The starting design is a nanobody that sits with its CDR2, CDR3 and part of its framework against an LEA-2 subgroup domain-containing late embryogenesis abundant protein from an Anaerolineae bacterium.

Target: MVNQYLSTYSVVMKTSIEIEVVDIELGPNEPLLNLSVRVFNPTSKDMTLDRIEFDVKLNSRFMQHQVLQSIPAASPGSFVTFNRAISLPKDRMFTIEEAARDGSWEWTVSGSGHVETMFGETLLRFKSDSTCEPQVG

Starting binder, numbered sequentially: EVQLLESGGGLVQPGGSLRLSCAASGRTSDIDSMAWFRQAPGKERELVSEILRDGSTDYADSVKGRFTISRDNSKNTLYLQMNSLKPEDTAVYYCNAWLDEGSYFSSYWGQGTLVTVSS

Here is the predicted structure of the unmutated complex.
Amino acid sequence: MVNQYLSTYSVVMKTSIEIEVVDIELGPNEPLLNLSVRVFNPTSKDMTLDRIEFDVKLNSRFMQHQVLQSIPAASPGSFVTFNRAISLPKDRMFTIEEAARDGSWEWTVSGSGHVETMFGETLLRFKSDSTCEPQVG
Amino acid sequence: EVQLLESGGGLVQPGGSLRLSCAASGRTSDIDSMAWFRQAPGKERELVSEILRDGSTDYADSVKGRFTISRDNSKNTLYLQMNSLKPEDTAVYYCNAWLDEGSYFSSYWGQGTLVTVSS
């Protein structure tokens, strides 16, 4: 029994989480980031993360901390992909303007997905790098 | 595997100054950036200032021109010089460090130091 549980736990630890910035909406209100979230379930059973908690940086500068809940279940051996929108504080607009002046749009999302296992709540750490600039027009 | 210890908080009158310190120990060579956050009662923790590995800095709008972040790499110590303090600066101030783990970043926090600006 213990070896079976340890093997199952080892497989859960192979879960992958990717969060990429795929769109930036600028306007008179706070900037809005559109994120694409992709979770791979390596196990033989449906998997649902309790939550995903992460920080977002643009060009290495802190932009926002976020917690996502209501994560769609991922089927065995499959990905689930879904979108979420988050807002940035207005004072992060200066960093966005700096990125536009410099022509550099390197986003980093790093954090943890939280899943319940036989050994309690487990953290599935991840980092995702992406590039995305506001669309003209 | 990084320990952060803040000091320098206290009670001060409006218009006064304080200097916060954050001594870092442990895996300090892996630190990618350091920051000061603050949390006032009933409010969310917010970024105050950040300093990156290359020494570049950033500030929240509410503190620009009044607060200065700096770092002494020889002492592994982060500072926040706070001038022209206002009652709205009252909060617990937390030191934060991001460590590069390769495939993810780890975030470490100090226990916080209380700053009270009393009119």

The binder's framework residues Phe37 and Leu47 rest on target Phe62. CDR2 meets the target's Ser60 to Phe62 stretch and its helical Arg92 and Thr95, while CDR3 lies across strands bearing Asp55, Lys57, Ser110, Arg125 and Lys127. Every structure and outcome here is computed, and nothing has been measured. Each variant is built on, and compared with, the best design so far, called the incumbent.

Problem: If we introduce Glu50Leu + Tyr104Ile, should we expect the binder to improve?

Solution: No, expect a decline. In the incumbent, CDR2's Glu50 hydrogen-bonds to the backbone of target Phe62, and CDR3's Tyr104 lies against target Arg125. Leucine cannot make that bond and isoleucine has no ring, but the variant cannot be placed reliably, and either swap could be responsible.

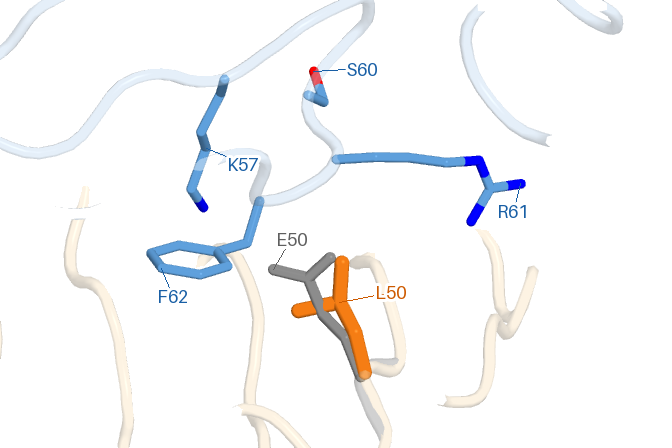
Glu50Leu overlaid on the earlier pose near target Lys57, Arg61 and Phe62, with the old side chain gray, the new one orange and target residues blue. Only one of the repeated predictions is pictured each time, with dashes for its possible hydrogen bonds; the description keeps to bonds found in a majority of the models.

Problem: How is the Glu50Leu + Phe105Leu variant predicted to bind compared with the incumbent?

Solution: More weakly, with an uncertain pose. CDR3's Phe105 hydrogen-bonds through its backbone to target Ser110 and leans on Lys127. Leucine keeps the backbone but offers less surface, an effect we cannot separate from losing Glu50.

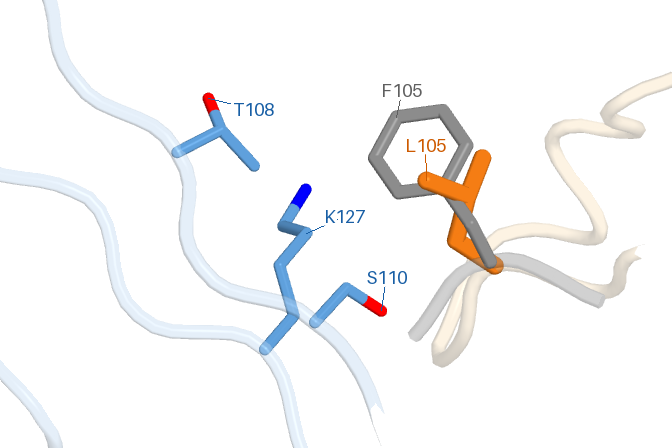
Phe105Leu overlaid on the earlier pose near target Thr108, Ser110 and Lys127.

Problem: Which direction does predicted binding move with Ser33Trp + Asp58Glu?

Solution: Downward, and no dependable pose emerges. CDR1's Ser33 hydrogen-bonds to target Lys57, while CDR2's Asp58 forms a salt bridge with target Arg92 and a hydrogen bond with Thr95. Tryptophan adds considerable bulk and glutamate moves the charge outward. Either might disturb the fit.

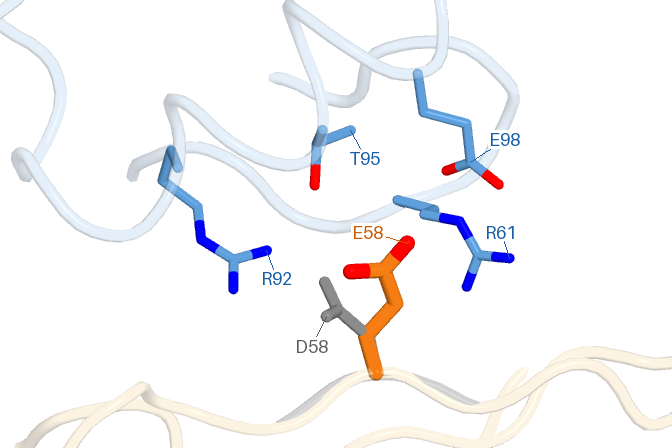
Asp58Glu overlaid on the earlier pose near target Arg61, Arg92 and Thr95.

Problem: Is predicted binding lower or higher after Ser103Asp?

Solution: Lower, with the binder's placement in doubt. CDR3's Ser103 pairs backbone to backbone with target Lys127. Aspartate could in principle do the same, so this contact does not explain the decline.

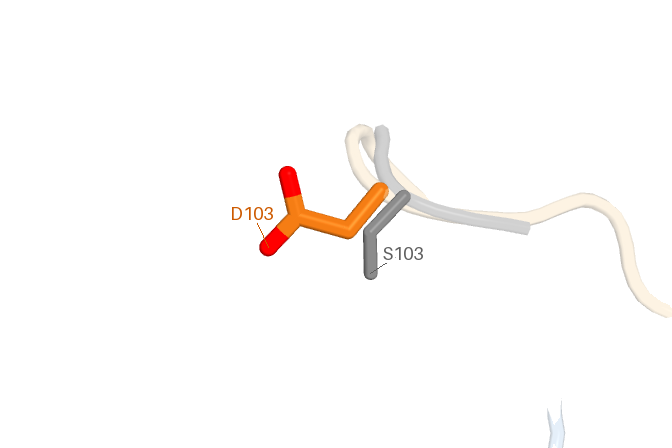
A close-up of the binder's Ser103Asp swap.

Problem: Should we expect Tyr104Ala to improve binding?

Solution: No, a decline is expected, and the pose is unresolved. Alanine removes the ring that lies against target Arg125. Aromatic rings stack well with arginine, and this lone swap suggests that the tyrosine helps seat CDR3.

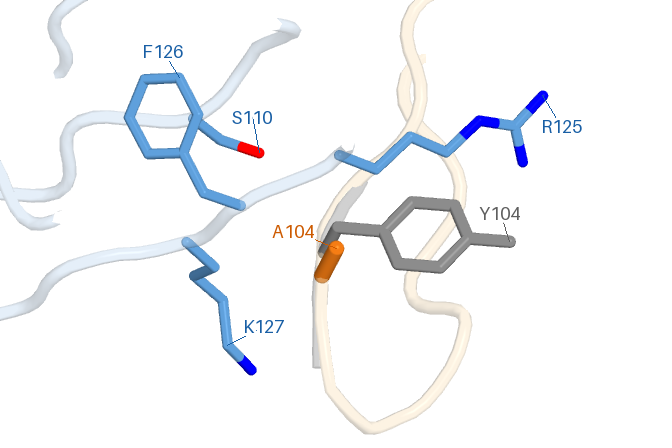
Tyr104Ala near target Ser110, Arg125, Phe126 and Lys127.

Problem: How does the Glu50Phe variant compare with the incumbent in predicted binding?

Solution: It is predicted to bind more weakly, without settling into a clear position. Phenylalanine cannot replace glutamate's hydrogen bond to the target's Phe62 backbone. As in the leucine variants, a nonpolar group may be a poor match here.

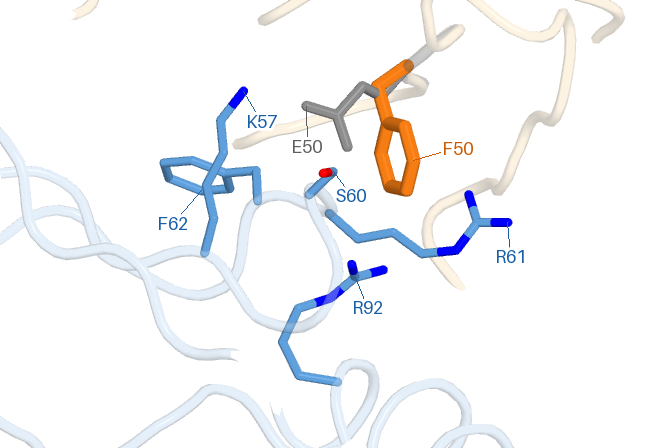
Glu50Phe overlaid on the earlier pose near target Lys57, Arg61 and Phe62.

Problem: Which way does modelled binding go with Leu52Phe + Tyr104His?

Solution: Downward, with no trustworthy pose. CDR2's Leu52 nestles against target Ser60 and Arg61, where phenylalanine may be too bulky. Histidine offers target Arg125 a smaller, more polar ring than tyrosine does. The two effects cannot be told apart.

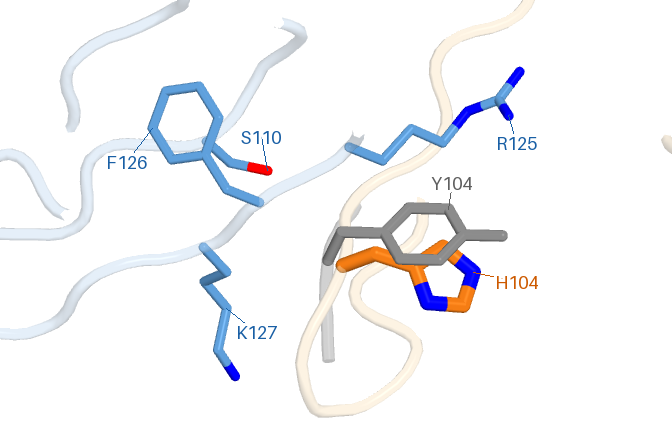
Tyr104His overlaid on the earlier pose near target Ser110, Arg125 and Lys127.

Problem: Is computed binding lower or higher after Leu99Lys?

Solution: Higher, so this variant becomes the incumbent. Neither leucine nor lysine at this CDR3 position touches the target consistently. Elsewhere, binder Trp98 loses contact with target Asp55, and binder Ser103 loses its backbone bond to target Lys127. The contacts leave the gain unexplained.

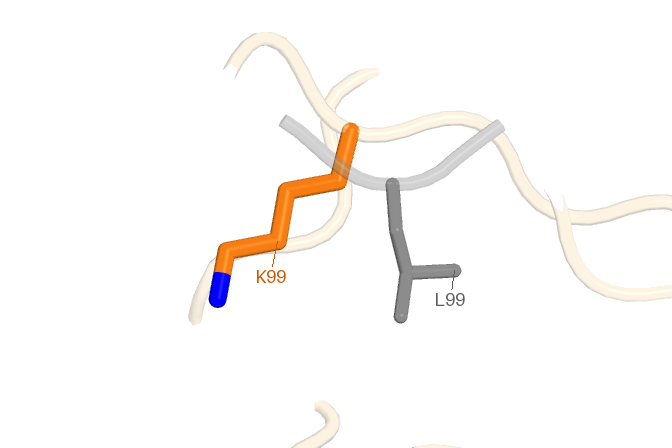
A close-up of the binder's Leu99Lys swap.

Problem: If we introduce Asp58Trp, should we expect an improvement?

Solution: Yes, a large one is expected, and Trp58 joins Lys99 in the incumbent. The salt bridge to target Arg92 gives way to a broad ring lying against Asp91, Arg92 and Phe94. Covering this helical patch appears to be worth more than pairing with its charge.

Binder Glu50 also switches its salt bridge from target Lys57 to Arg61, and binder Trp98 regains target Asp55. Binder Asp61 loses contact with the like-charged target Asp91.

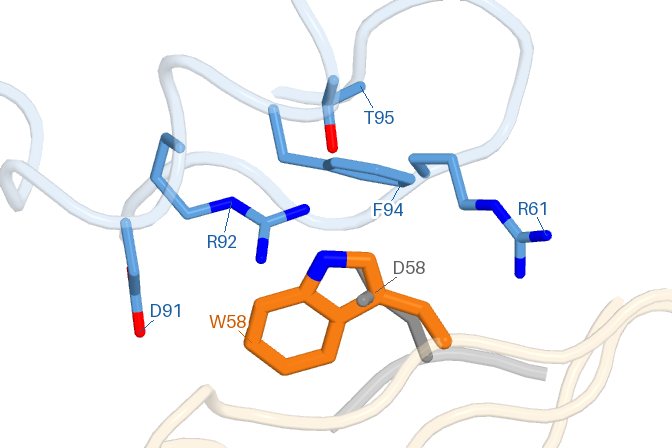
Asp58Trp near target Arg61, Asp91, Arg92 and Phe94.

Problem: How is the Ser33Asn variant expected to bind relative to the incumbent?

Solution: Far more weakly, and its pose is unreliable. Serine hydrogen-bonds to target Lys57. Asparagine is polar too, but its larger side chain may not suit the geometry of that bond.

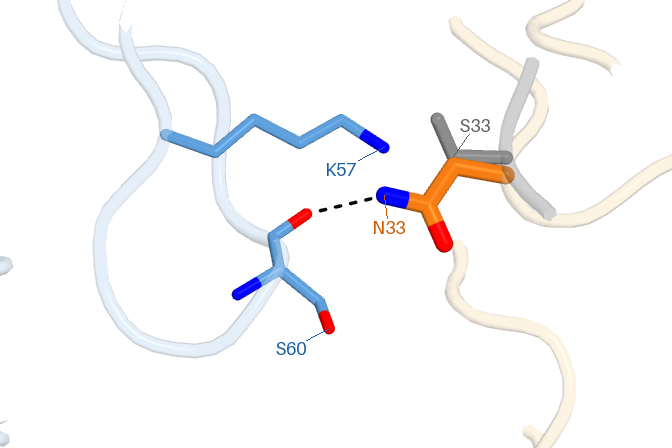
Ser33Asn near target Lys57 and Ser60.

Problem: Which direction does predicted binding take with Glu50Trp?

Solution: Steeply downward, with no convincing placement. Glu50 now contacts target Arg61 and forms a salt bridge with it, besides bonding to the Phe62 backbone. Tryptophan can neither pair with that charge nor mimic the carboxylate's hydrogen bonding, which probably accounts for the loss.

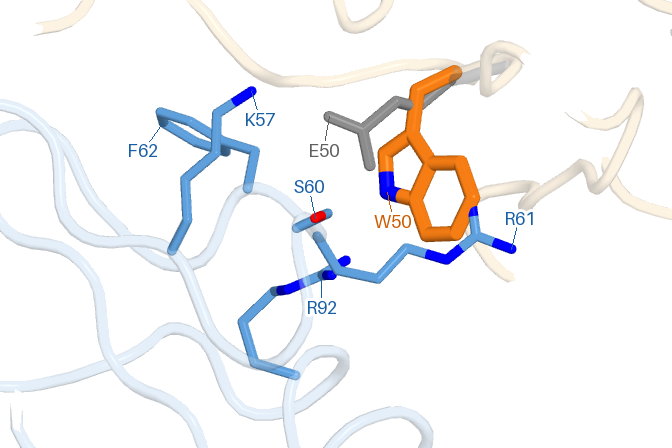
Glu50Trp overlaid on the earlier pose near target Lys57, Arg61 and Phe62.

Problem: Is modelled binding lower or higher after Ser33Asn + Ser103Asp?

Solution: Much lower. Asn33 bonds to the backbone of target Ser60, where serine reached Lys57. Asp103 makes a backbone bond with target Lys127, which Ser103 only grazes, and binder Asp100 gains a salt bridge to that lysine. These additions do not rescue two swaps that each lowered predicted binding alone.

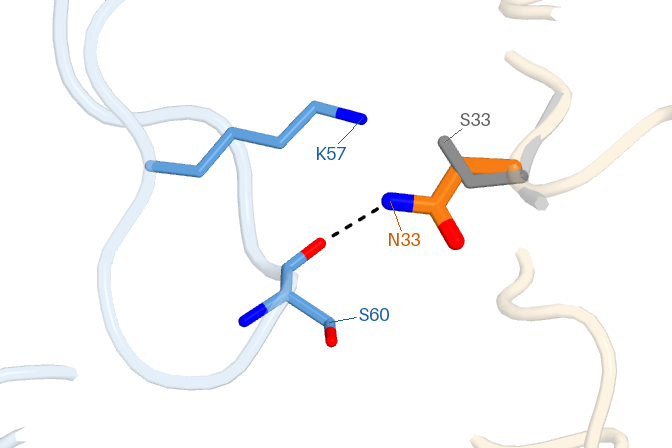
Ser33Asn, in the double variant, near target Lys57 and Ser60.

Problem: Should we expect the binder to improve with Gly102Ile?

Solution: No, expect a large decline. This CDR3 position keeps its backbone hydrogen bond to target Lys127. Binder Trp58 even gains contact with target Arg61, and binder Trp98 a hydrogen bond to target Asp55. The contacts do not account for the loss, though the loop may need glycine's flexibility.

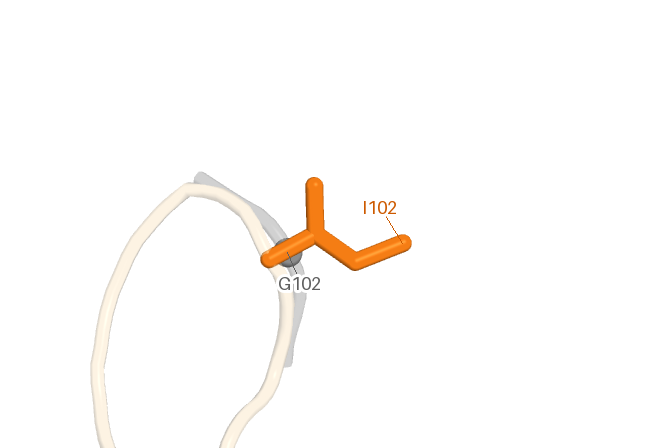
A close-up of the binder's Gly102Ile swap.

Problem: How does predicted binding of the Thr57Ile + Trp98Gln variant compare with the incumbent's?

Solution: It is predicted to be tighter, and both swaps are carried forward. CDR3's Trp98 lies against target Asp55, Lys57 and Ser110, whereas Gln98 hydrogen-bonds to Asp55 and Lys57. An amide both donates and accepts hydrogen bonds, which plausibly suits this acid and base.

In CDR2, Ile57 only brushes target Arg61, losing Thr57's backbone bond, but binder Glu50 gains a backbone bond to that arginine and Trp58 now rests on it. Binder Phe105 leaves target Thr108, and binder Asp61 again nears target Asp91. Neither swap can be credited alone.

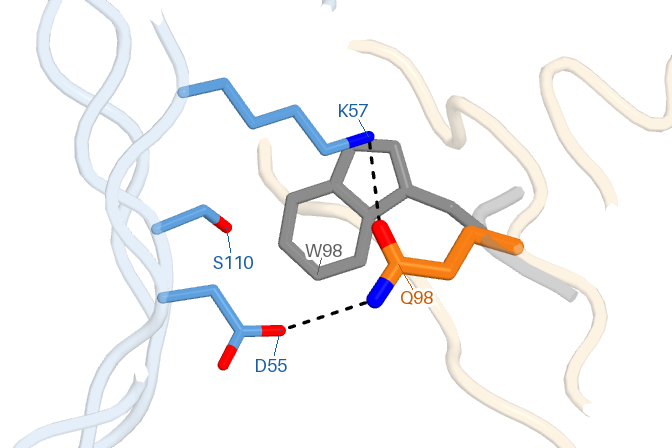
Trp98Gln near target Asp55, Lys57 and Ser110.

Problem: Which way does computed binding move with Glu50Ala?

Solution: Sharply downward. The bonds to target Arg61 and Phe62 disappear, and the binder adopts a different pose, with Ala50 against target Met13. Since small and large replacements both fare poorly, the missing carboxylate is a likelier cause than crowding.

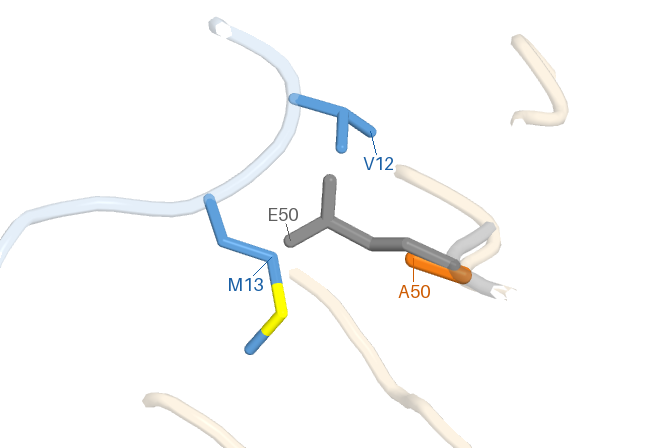
Glu50Ala, with the old binder laid onto the new pose, near target Val12 and Met13.

The best design overall carries Thr57Ile + Asp58Trp + Trp98Gln + Leu99Lys. It is predicted to bind far better than the start, with a confidently modelled interface.

Final binder: EVQLLESGGGLVQPGGSLRLSCAASGRTSDIDSMAWFRQAPGKERELVSEILRDGSIWYADSVKGRFTISRDNSKNTLYLQMNSLKPEDTAVYYCNAQKDEGSYFSSYWGQGTLVTVSS

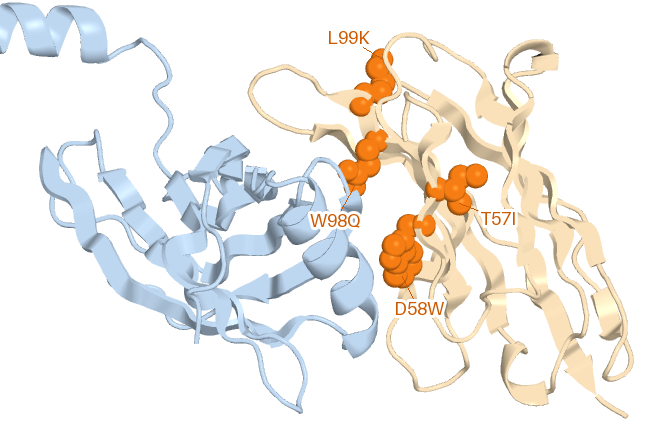
The whole final complex, with the target pale blue, the binder pale orange and side chains that differ from the start as orange spheres.

The predictions favor a glutamate at binder position 50, engaging target Arg61 and the Phe62 backbone, and a broad aromatic at 58, covering target Arg61, Asp91, Arg92 and Phe94. Binder Phe37, Leu47 and Leu52 supply nonpolar contact around the target's Ser60 to Phe62 stretch.

On the target's strands, the favored design offers Gln98 to Asp55 and Lys57, with binder Asp32 and Asp100 pairing with target Lys57 and Lys127 respectively. The backbone of binder Gly102 and Ser103 bonds to target Lys127, Tyr104 lies against target Arg125, and Phe105 meets target Lys57, Ser110 and Lys127. Lysine is preferred to leucine at binder position 99, for reasons the contacts do not reveal.

The predictions argue against nonpolar replacements for binder Glu50, enlarging Ser33 or Gly102, putting aspartate at 103, and removing the ring of Tyr104. Extra contacts alone do not assure better predicted binding to this target.